The target, a bacteriophage protein, presents a site of mixed chemistry: a largely helical surface where prolines, alanines and larger hydrophobic side chains lie beside charged groups. A binder must cover the nonpolar surface closely while compensating for the water it displaces from polar atoms. The binder here is a 91-residue helical miniprotein. All structures and binding outcomes are computed, and none has been checked by experiment.

Target sequence: MTTVEMQDITFQIGKLPAKKQFHVSRRIAPIIPALLPIYVGLARGGSLMATLEQSPEILKPFAEALAGMPDDAVDYLIDTCMSVVKRQQGSGWANIWSPGGPMFDDIDLSLLLPLTVRVITVNLGPFISGLLTSQSSSPASQAQAG

Starting binder, the first running best: SEREIWRRQLRVLKKNRPEAKPAVREFLEILEESGADPAVTSAFRRFAELLTAYIDGDGDGDVAGGVSVDEIIEANRAFYRAFLAAMLAAQ

The two are predicted to dock like this:
């Protein structure tokens, strides 16, 4: 479980069940190379938000990669990733996504893309999971994950 | 089709080559430094070599830099299989 702040909202990134991790990993294998610059940045102790501020173009290859995917694959990726994201509501946590789509009106593309990347980097892909496991011995990665 | 999806993704990587090439190399270094399973690291190294040769090559067709899209797909599948096997063995 990972907590992240974006645009003054606190989100909780949950874990996908192993079966979903496997299916998402296979479907997004072609776009994984486009995520490597983000992964390398995080592995060197950066946060996603700090990386975006220093290199705002870092999400452009990922956005281009998504644009090159079939619509049903993109819908599956977004629905699956957002299904394990919650937002802080008072003293509790509320789901942000249902089978019918977003549950809050303020979830727009500026939140959706970074949240999707965060779910992928925490949960998905054989090399992504391996990187995160190796990073557990790196205090910068854990300190920057918020 | 999987081949056409990969061609589009390879085109994105070629367009962003100055960022993509160092990132692929650095990720391999991270795998080596972390003590990752040698089969995983070897499979990623092969995938990285083919990918780099393709995006350094001319064009964005079925073959570039002497590397076919099919070879890249197979190398990627081999990496995924090696990683899955390593994860299962760790249980």
């Amino acid at each position: 479980m990972t907590t992240v702040e974006m645009q003054d909202i606190t989100f909780q990134i949950g874990k996908l069940p192993a079966k979903k991790q496997f299916h998402v990993s296979r479907r997004i294998a072609p776009i994984i190379p486009a995520l490597l610059p983000i992964y390398v940045g995080l592995a060197r102790g950066g946060s996603l938000m700090a990386t975006l501020e220093q290199s705002p173009e870092i999400l452009k290859p990922f956005a281009e990669a998504l644009a090159g995917m079939p619509d049903d694959a993109v819908d599956y990726l977004i629905d699956t990733c957002m299904s394990v994201v919650k937002r802080q509501q008072g003293s509790g946590w509320a789901n942000i996504w249902s089978p019918g789509g977003p549950m809050f009106d303020d979830i727009d593309l500026s939140l959706l893309l970074p949240l999707t990347v965060r779910v992928i980097t925490v949960n998905l892909g054989p090399f992504i999971s391996g990187l995160l496991t190796s990073q557990s011995s790196s205090p910068a990665s854990q300190a920057q994950a918020g | 089709s999987e081949r056409e999806i990969w061609r589009r993704q390879l085109r994105v990587l070629k367009k962003n080559r100055p960022e993509a090439k160092p990132a692929v190399r650095e990720f391999l270094e991270i795998l080596e430094e972390s003590g990752a399973d040698p089969a995983v690291t070897s499979a990623f190294r092969r995938f990285a070599e083919l990918l780099t040769a393709y995006i350094d090559g001319d064009g964005d067709g079925d073959v570039a830099g002497g590397v076919s899209v099919d070879e890249i797909i197979e190398a990627n599948r081999a990496f995924y299989r090696a990683f899955l096997a390593a994860m299962l063995a760790a249980q």

## Candidate 1: E26M+F27Y

In helix 1, binder Glu26 touches target Val40 and forms a salt bridge with Arg44, while binder Phe27 rests on target Leu36 and Phe127. The predicted outcome of E26M+F27Y is a large loss of binding. The complex cannot be modelled reliably. Removing the charge pair or burying a hydroxyl could each be responsible, and the starting design is retained.

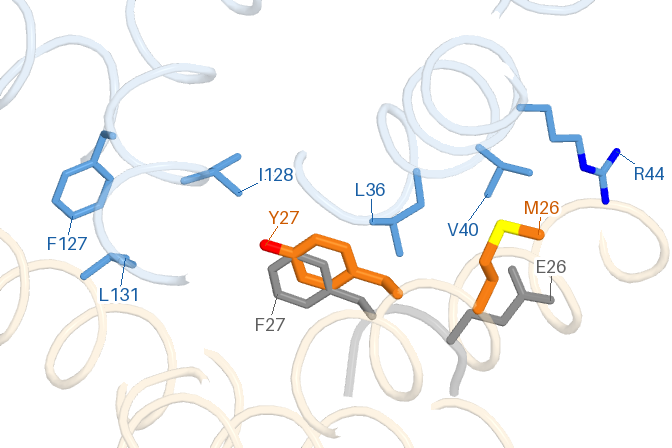
E26M+F27Y is shown with old side chains in gray, new ones in orange and target residues, including Leu36, Val40, Arg44 and Phe127, in blue. These views use one predicted model apiece and draw its polar contacts as dashes; the discussion ignores those that don't recur across predictions.

## Candidate 2: E19L

Binder Glu19, in helix 1, only grazes target Pro37. With E19L, the target is expected to find the binder a far tighter partner. Leu19 packs against target Pro37 and Pro61, and binder Met87 gains contact with target Phe127. Leucine probably suits these nonpolar proline rings better than a carboxylate, which is costly to dehydrate. E19L is carried forward.

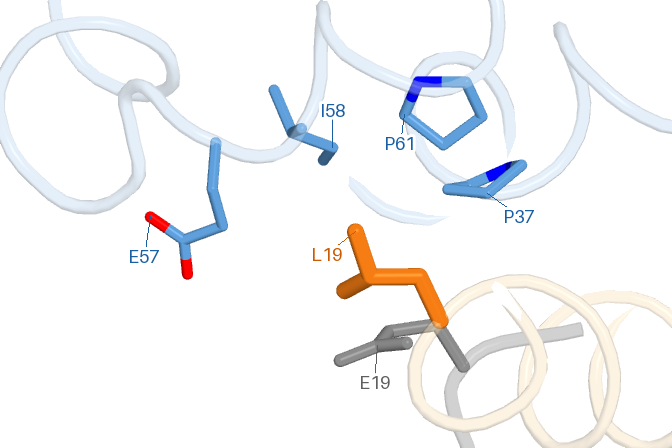
E19L is shown with target Pro37, Glu57, Ile58 and Pro61.

## Candidate 3: E26Y+A36Y

Binder Glu26 pairs with target Arg44, and binder Ala36, in a loop, brushes target Leu132 and Gln135. For E26Y+A36Y, predicted affinity falls sharply relative to the running best. Tyr26 still touches target Val40 and Tyr36 reaches target Phe127, but the salt bridge disappears, as does some packing by binder Phe27, Phe83 and Met87. The added rings apparently cannot offset these losses, and both are dropped.

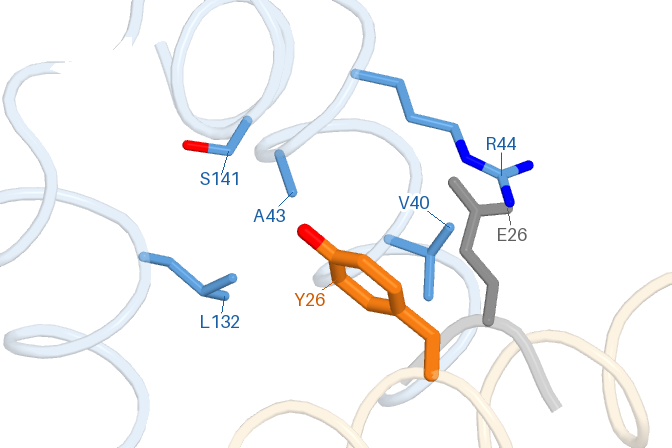
E26Y is shown with target Val40, Ala43 and Arg44.

## Candidate 4: E26D+F83W

This pair shortens binder Glu26, the partner of target Arg44, and enlarges binder Phe83, which meets target Phe127, Ile128 and Leu131 from helix 3. Compared with the running best, it produces equivalent predicted binding. Asp26 preserves the salt bridge, and Trp83 lies against target Leu124 and Phe127. Charge may therefore matter more than length at position 26. Neither mutation is kept.

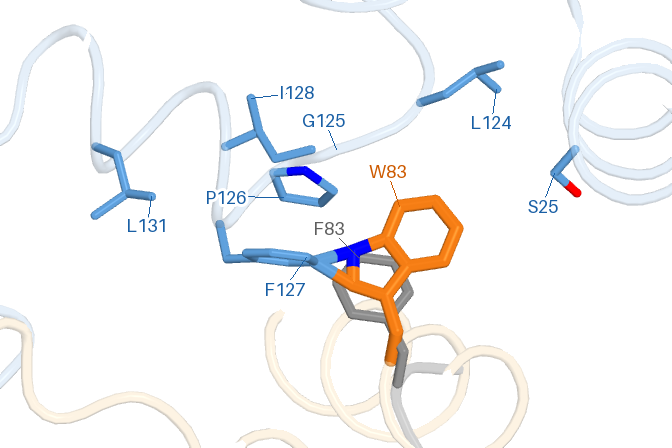
F83W is shown with target Leu124, Phe127, Ile128 and Leu131.

## Candidate 5: A23R+E26P

Binder Ala23 sits against target Leu36 and Pro37, about a helical turn from binder Glu26 and its salt bridge. The computed outcome of A23R+E26P is a large loss of binding. No dependable bound arrangement emerges. Arginine may crowd a tight nonpolar space, while proline removes the charge and tends to disrupt helices. The pair is discarded.

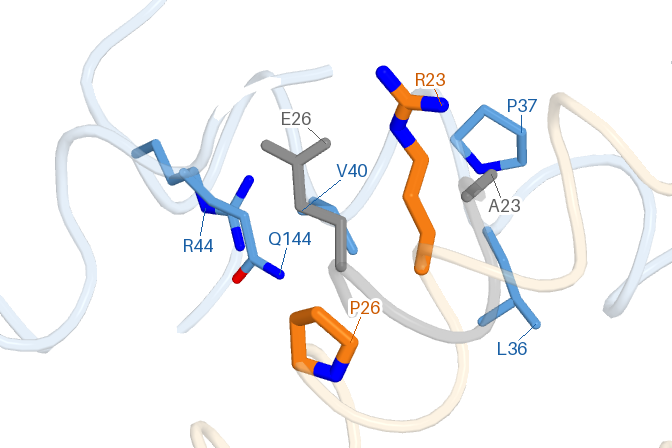
A23R+E26P is shown with target Leu36, Pro37, Val40 and Arg44.

## Candidate 6: Q9V+A89Q

Binder Gln9, in helix 1, touches target Pro30, Ile31, Ala65 and Met69 and hydrogen-bonds to the Ala65 backbone. Binder Ala89, in helix 3, has no persistent contact. With Q9V+A89Q, the binder is predicted to be a much looser partner. Val9 retains only target Pro30 and Ile31, and binder Trp6 and Leu51 lose packing. The missing reach and hydrogen bond are plausible causes, although Q9V is not tested alone. Neither is retained.

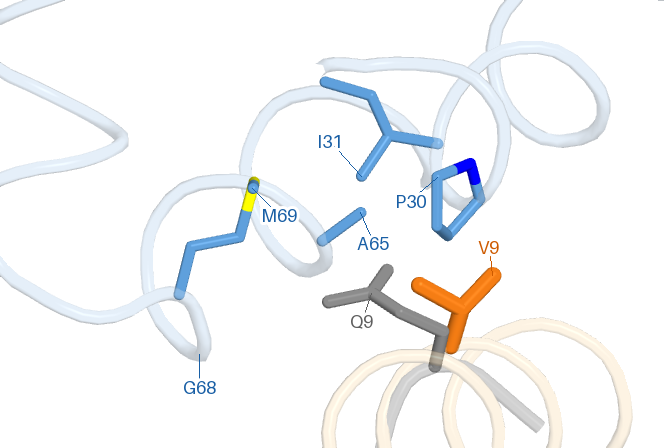
Q9V is shown with target Pro30, Ile31, Ala65 and Met69.

## Candidate 7: N16H+S34R

In helix 1, binder Asn16 touches target Pro61 and hydrogen-bonds to Lys60 and Glu64, while binder Ser34 touches target Leu132. For N16H+S34R, predicted affinity rises. His16 packs against target Lys60, Pro61 and Glu64, keeping the Glu64 hydrogen bond, and Arg34 bonds to the backbone of target Ala43. Binder Glu29 and Glu33 also gain salt bridges to target Arg44. Broader packing and new polar pairing may both contribute, and both mutations are carried forward.

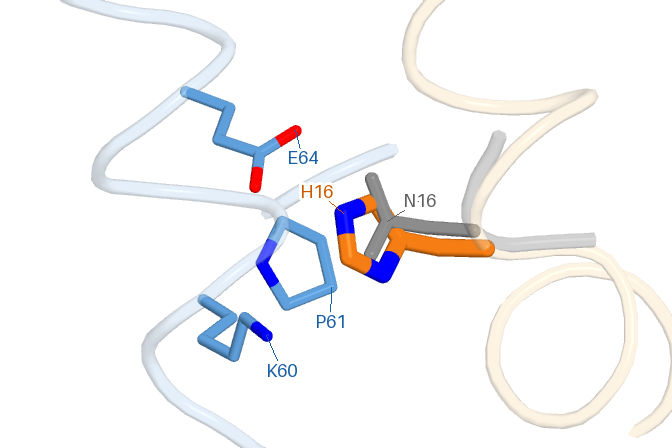
N16H is shown with target Lys60, Pro61 and Glu64.

## Candidate 8: E29F+F83Y

Binder Glu29 now pairs with target Arg44, and binder Phe83 rests on target Phe127. E29F+F83Y produces modelled binding equivalent to the running best. Phe29 makes no lasting contact, whereas Tyr83 hydrogen-bonds to the backbone of target Pro126 and Phe127. The effects may cancel, or each may be small. The running best stands.

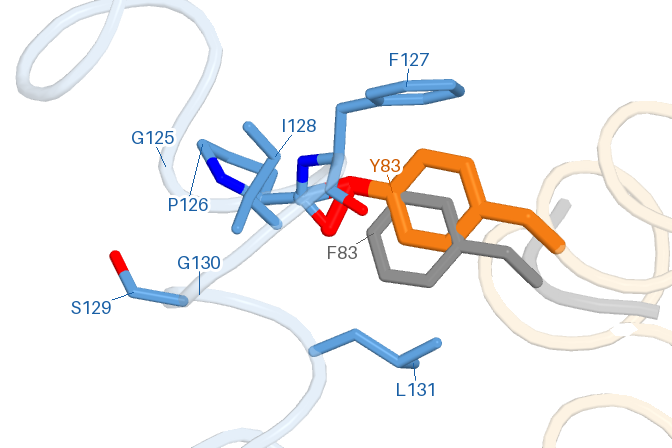
F83Y is shown with target Pro126, Phe127 and Leu131.

## Candidate 9: L51F+A89F

Binder Leu51, in helix 2, lightly touches target Pro33, and binder Ala89 has no regular partner. The predicted outcome of L51F+A89F is a loss of binding. Neither phenylalanine engages the target more than its predecessor, so the contacts do not explain the result. Both are dropped.

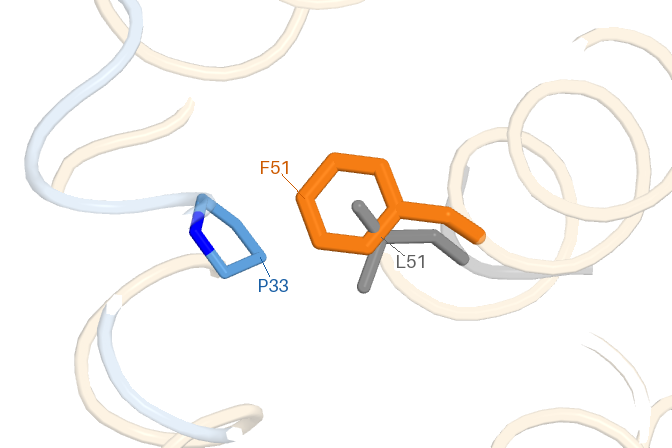
L51F is shown with target Pro33.

## Candidate 10: A23Q

Binder Ala23 places its methyl group against target Leu36 and Pro37. If A23Q is introduced, the target is expected to find the binder a far looser partner. Gln23 contacts target Pro37 and Val40, while binder Leu13, His16 and Leu19 lose packing with target Ala34, Lys60 and Pro61, respectively. Despite some new contacts, this suggests that the longer side chain unseats helix 1. Alanine stays.

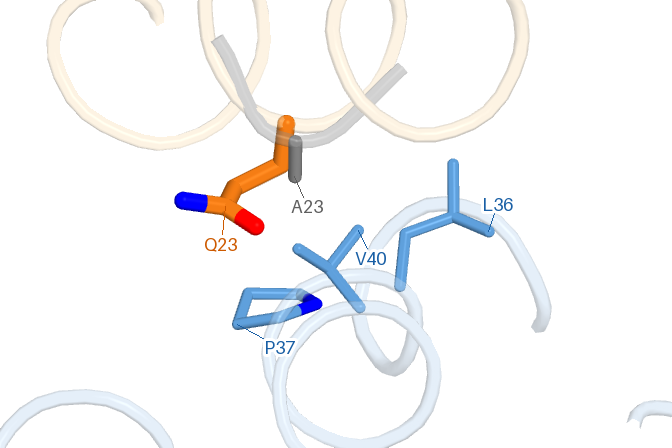
A23Q is shown with target Leu36, Pro37 and Val40.

## Candidate 11: V12I+F83W

Binder Val12, in helix 1, contacts target Pro61 and Glu64, and binder Phe83 contacts target Phe127. For V12I+F83W, computed affinity stays level. Ile12 gives up target Pro61, while Trp83 spreads across target Pro126, Phe127, Ile128 and Leu131. Packing seems to be redistributed without net benefit, and the pair is not adopted.

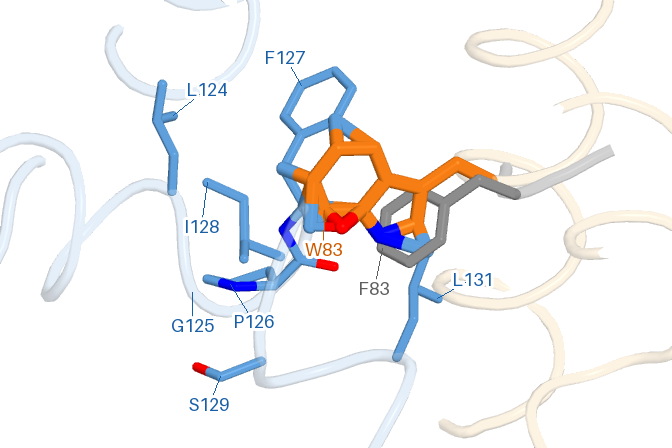
F83W is shown with target Pro126, Phe127, Ile128 and Leu131.

## Candidate 12: A23M+I30N

Binder Ala23 faces target Leu36 and Pro37. Farther along helix 1, Ile30 lies against target Val40, Arg44 and Leu131. A23M+I30N produces much looser predicted binding than the running best. The binder's placement becomes uncertain. Excess bulk at position 23 would fit the arginine and glutamine results, but losing nonpolar surface at position 30 could also contribute. Both are discarded.

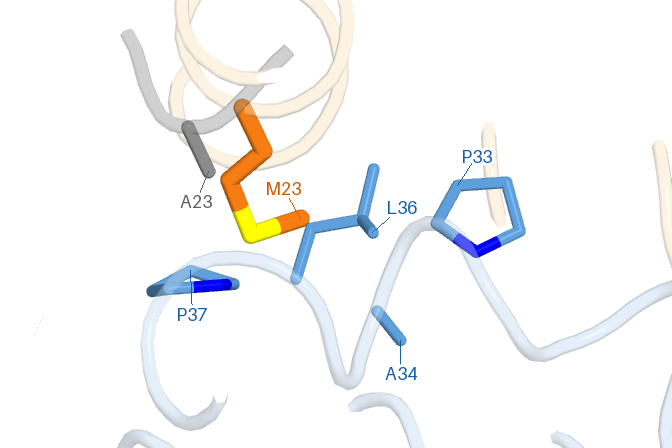
A23M is shown with target Pro33, Ala34, Leu36 and Pro37.

## Candidate 13: Y80H

Binder Tyr80, in helix 3, has only glancing contact with target Phe22. The modelled outcome of Y80H is no real change in binding. His80 meets target Ala29, while binder Glu29 loses its salt bridge and binder Phe44 leaves target Leu36. The position appears to accept either ring, and tyrosine remains.

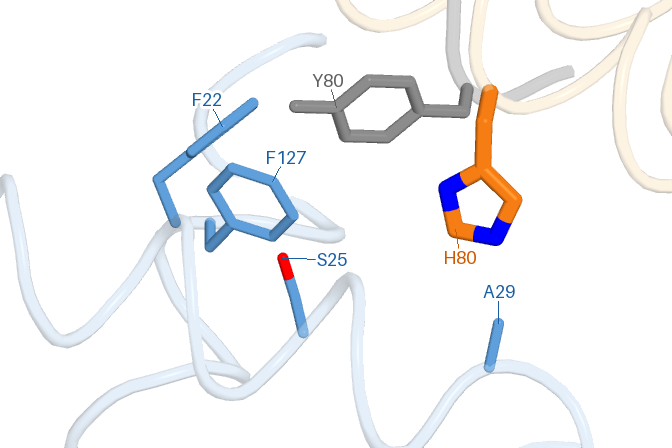
Y80H is shown with target Phe22, Ser25 and Ala29.

## Candidate 14: A89M

Binder Ala89, near the C terminus, does not consistently touch the target. With A89M, the binder is predicted to be an essentially unchanged partner. Met89 also finds no stable contact, probably because it lies outside the interface. The mutation is not kept.

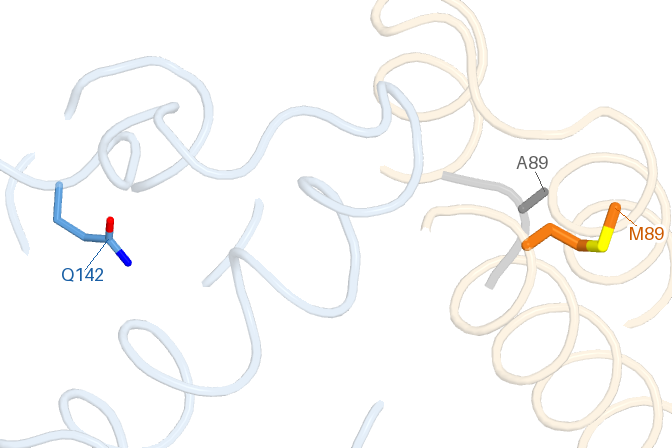
A89M is shown with target Gln142.

## Candidate 15: F83W+M87Y

Binder Phe83 touches target Phe127, while Met87, a turn along helix 3, has no sustained contact in the running best. For F83W+M87Y, predicted affinity holds level. Trp83 adds a hydrogen bond to the backbone of target Phe127, and Tyr87 remains unengaged. The new bond may merely replace one to water. Neither mutation is adopted.

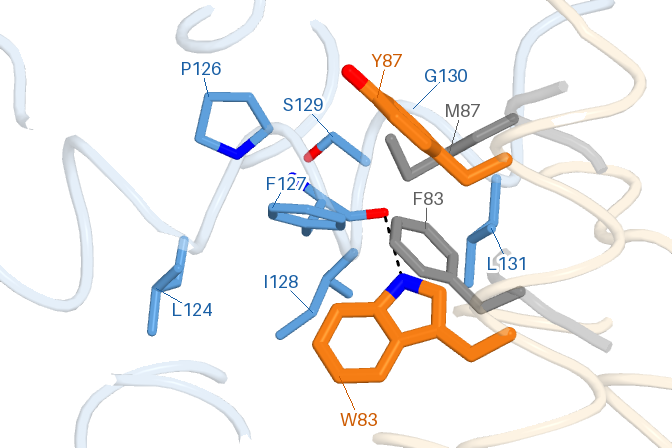
F83W+M87Y is shown with target Pro126, Phe127 and Ile128.

## Candidate 16: I30Y

Binder Ile30 fits against target Val40, Arg44 and Leu131. Compared with the running best, I30Y produces far looser computed binding. Tyr30 only skims target Tyr39, Ile128 and Ser129, and target Arg44 loses its packing with binder Glu26 and its salt bridge with binder Glu29. The ring probably cannot fit the space that isoleucine fills. Isoleucine stays.

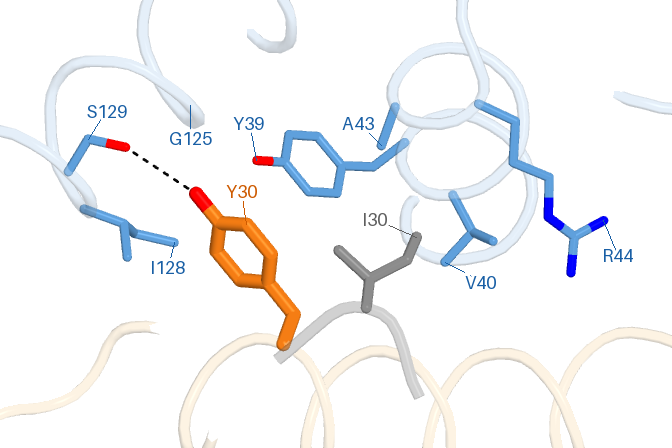
I30Y is shown with target Tyr39, Val40, Arg44, Ile128 and Ser129.

## Candidate 17: G35Y+F83W

Binder Gly35 lies in a loop without a regular target partner, and binder Phe83 rests on target Phe127. The predicted outcome of G35Y+F83W is no appreciable change in binding. Tyr35 brushes target Leu132, and Trp83 contacts target Ser25, Phe127 and Leu131. Lost interactions around target Arg44 may offset the added packing. The running best stands.

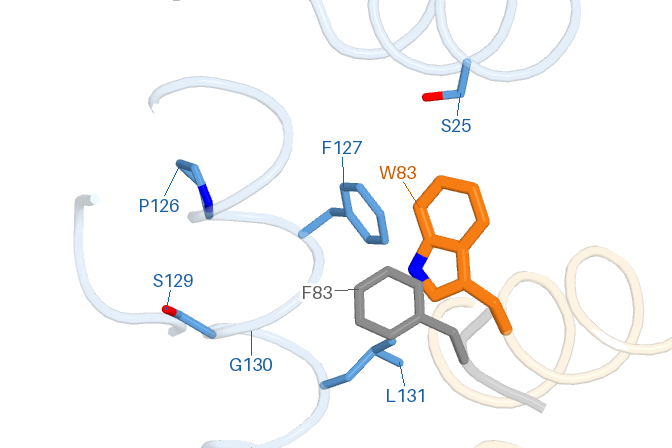
F83W is shown with target Ser25, Phe127 and Leu131.

## Candidate 18: V24W+F83W

Binder Val24, in helix 1, scarcely reaches target Leu36, and binder Phe83 contacts target Phe127. With V24W+F83W, the target is expected to find the binder a tighter partner. Trp24 covers target Pro33 and Leu36 and hydrogen-bonds to the Pro33 backbone. Trp83 covers target Phe127 and Ile128 and bonds to the Phe127 backbone. Indole plausibly suits both places by combining a broad face with an NH donor. Other pairs containing F83W are neutral, which hints at a role for Trp24, but neither mutation is isolated. Both are carried forward.

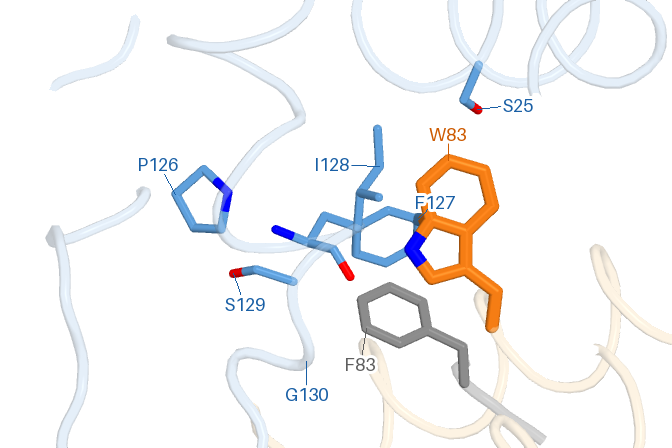
F83W is shown with target Ser25, Pro126, Phe127 and Ile128.

## Candidate 19: V12L+E33S

Binder Val12 touches target Pro61, Glu64 and Ala65, and binder Glu33, late in helix 1, pairs with target Arg44. For V12L+E33S, modelled affinity stays level. Leu12 loses target Pro61, Ser33 makes no lasting contact, and binder Ile30 leaves target Arg44. This salt bridge seems dispensable, perhaps because other acidic partners remain. Neither mutation is kept.

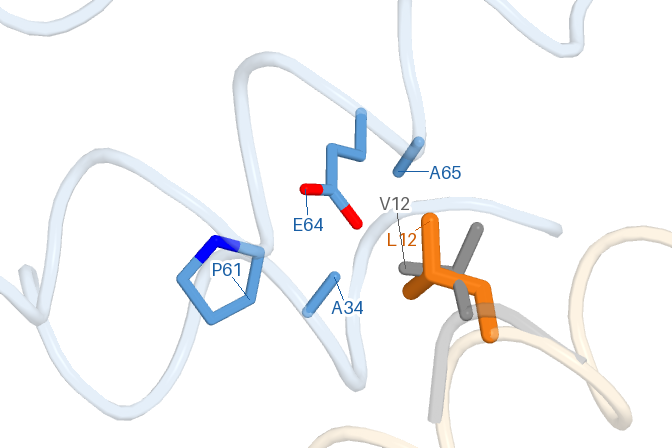
V12L is shown with target Pro61, Glu64 and Ala65.

## The final design and its interface

The best design overall is candidate 18, which carries N16H+E19L+V24W+S34R+F83W and is predicted to bind far better than the start.

Final sequence: SEREIWRRQLRVLKKHRPLAKPAWREFLEILEERGADPAVTSAFRRFAELLTAYIDGDGDGDVAGGVSVDEIIEANRAFYRAWLAAMLAAQ

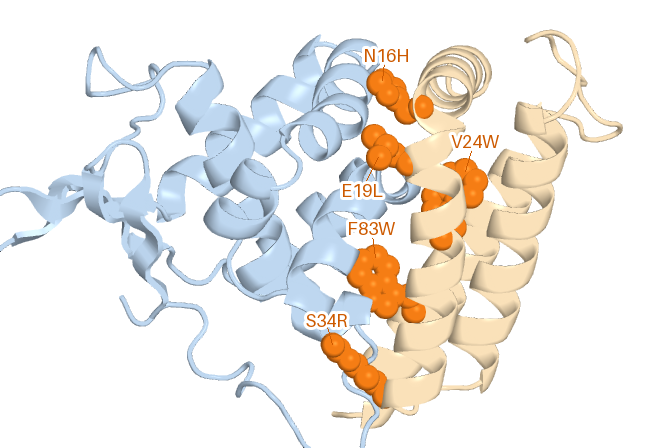
The final complex is shown with the target in pale blue, the binder in pale orange and side chains that differ from the start as orange spheres.

The predictions favor an interface carried mainly by binder helix 1, with nonpolar side chains sized to the available space. Single mutations give the clearest evidence: leucine at position 19 near target Pro61, a small alanine at 23 against target Leu36 and Pro37, and isoleucine at 30 against target Val40 and Arg44. Binder Trp24, Phe27 and Trp83 add aromatic cover around target Pro33, Leu36, Phe127 and Ile128, although their separate contributions are unresolved.

Paired mutations suggest keeping an acid at binder position 26 for target Arg44, and glutamine at 9 for the backbone of target Ala65. Binder His16 and Arg34 are favored together, bonding to target Glu64 and the Ala43 backbone. Binder positions 12, 29, 33 and 80 appear more tolerant, and position 83 accepts each aromatic tried.

The predictions argue against enlarging binder Ala23, placing tyrosine at 30 or, less certainly, removing the charge at 26 or the hydrogen bond at 9. Added bulk at 87 or 89 that fails to reach the target shows no predicted benefit.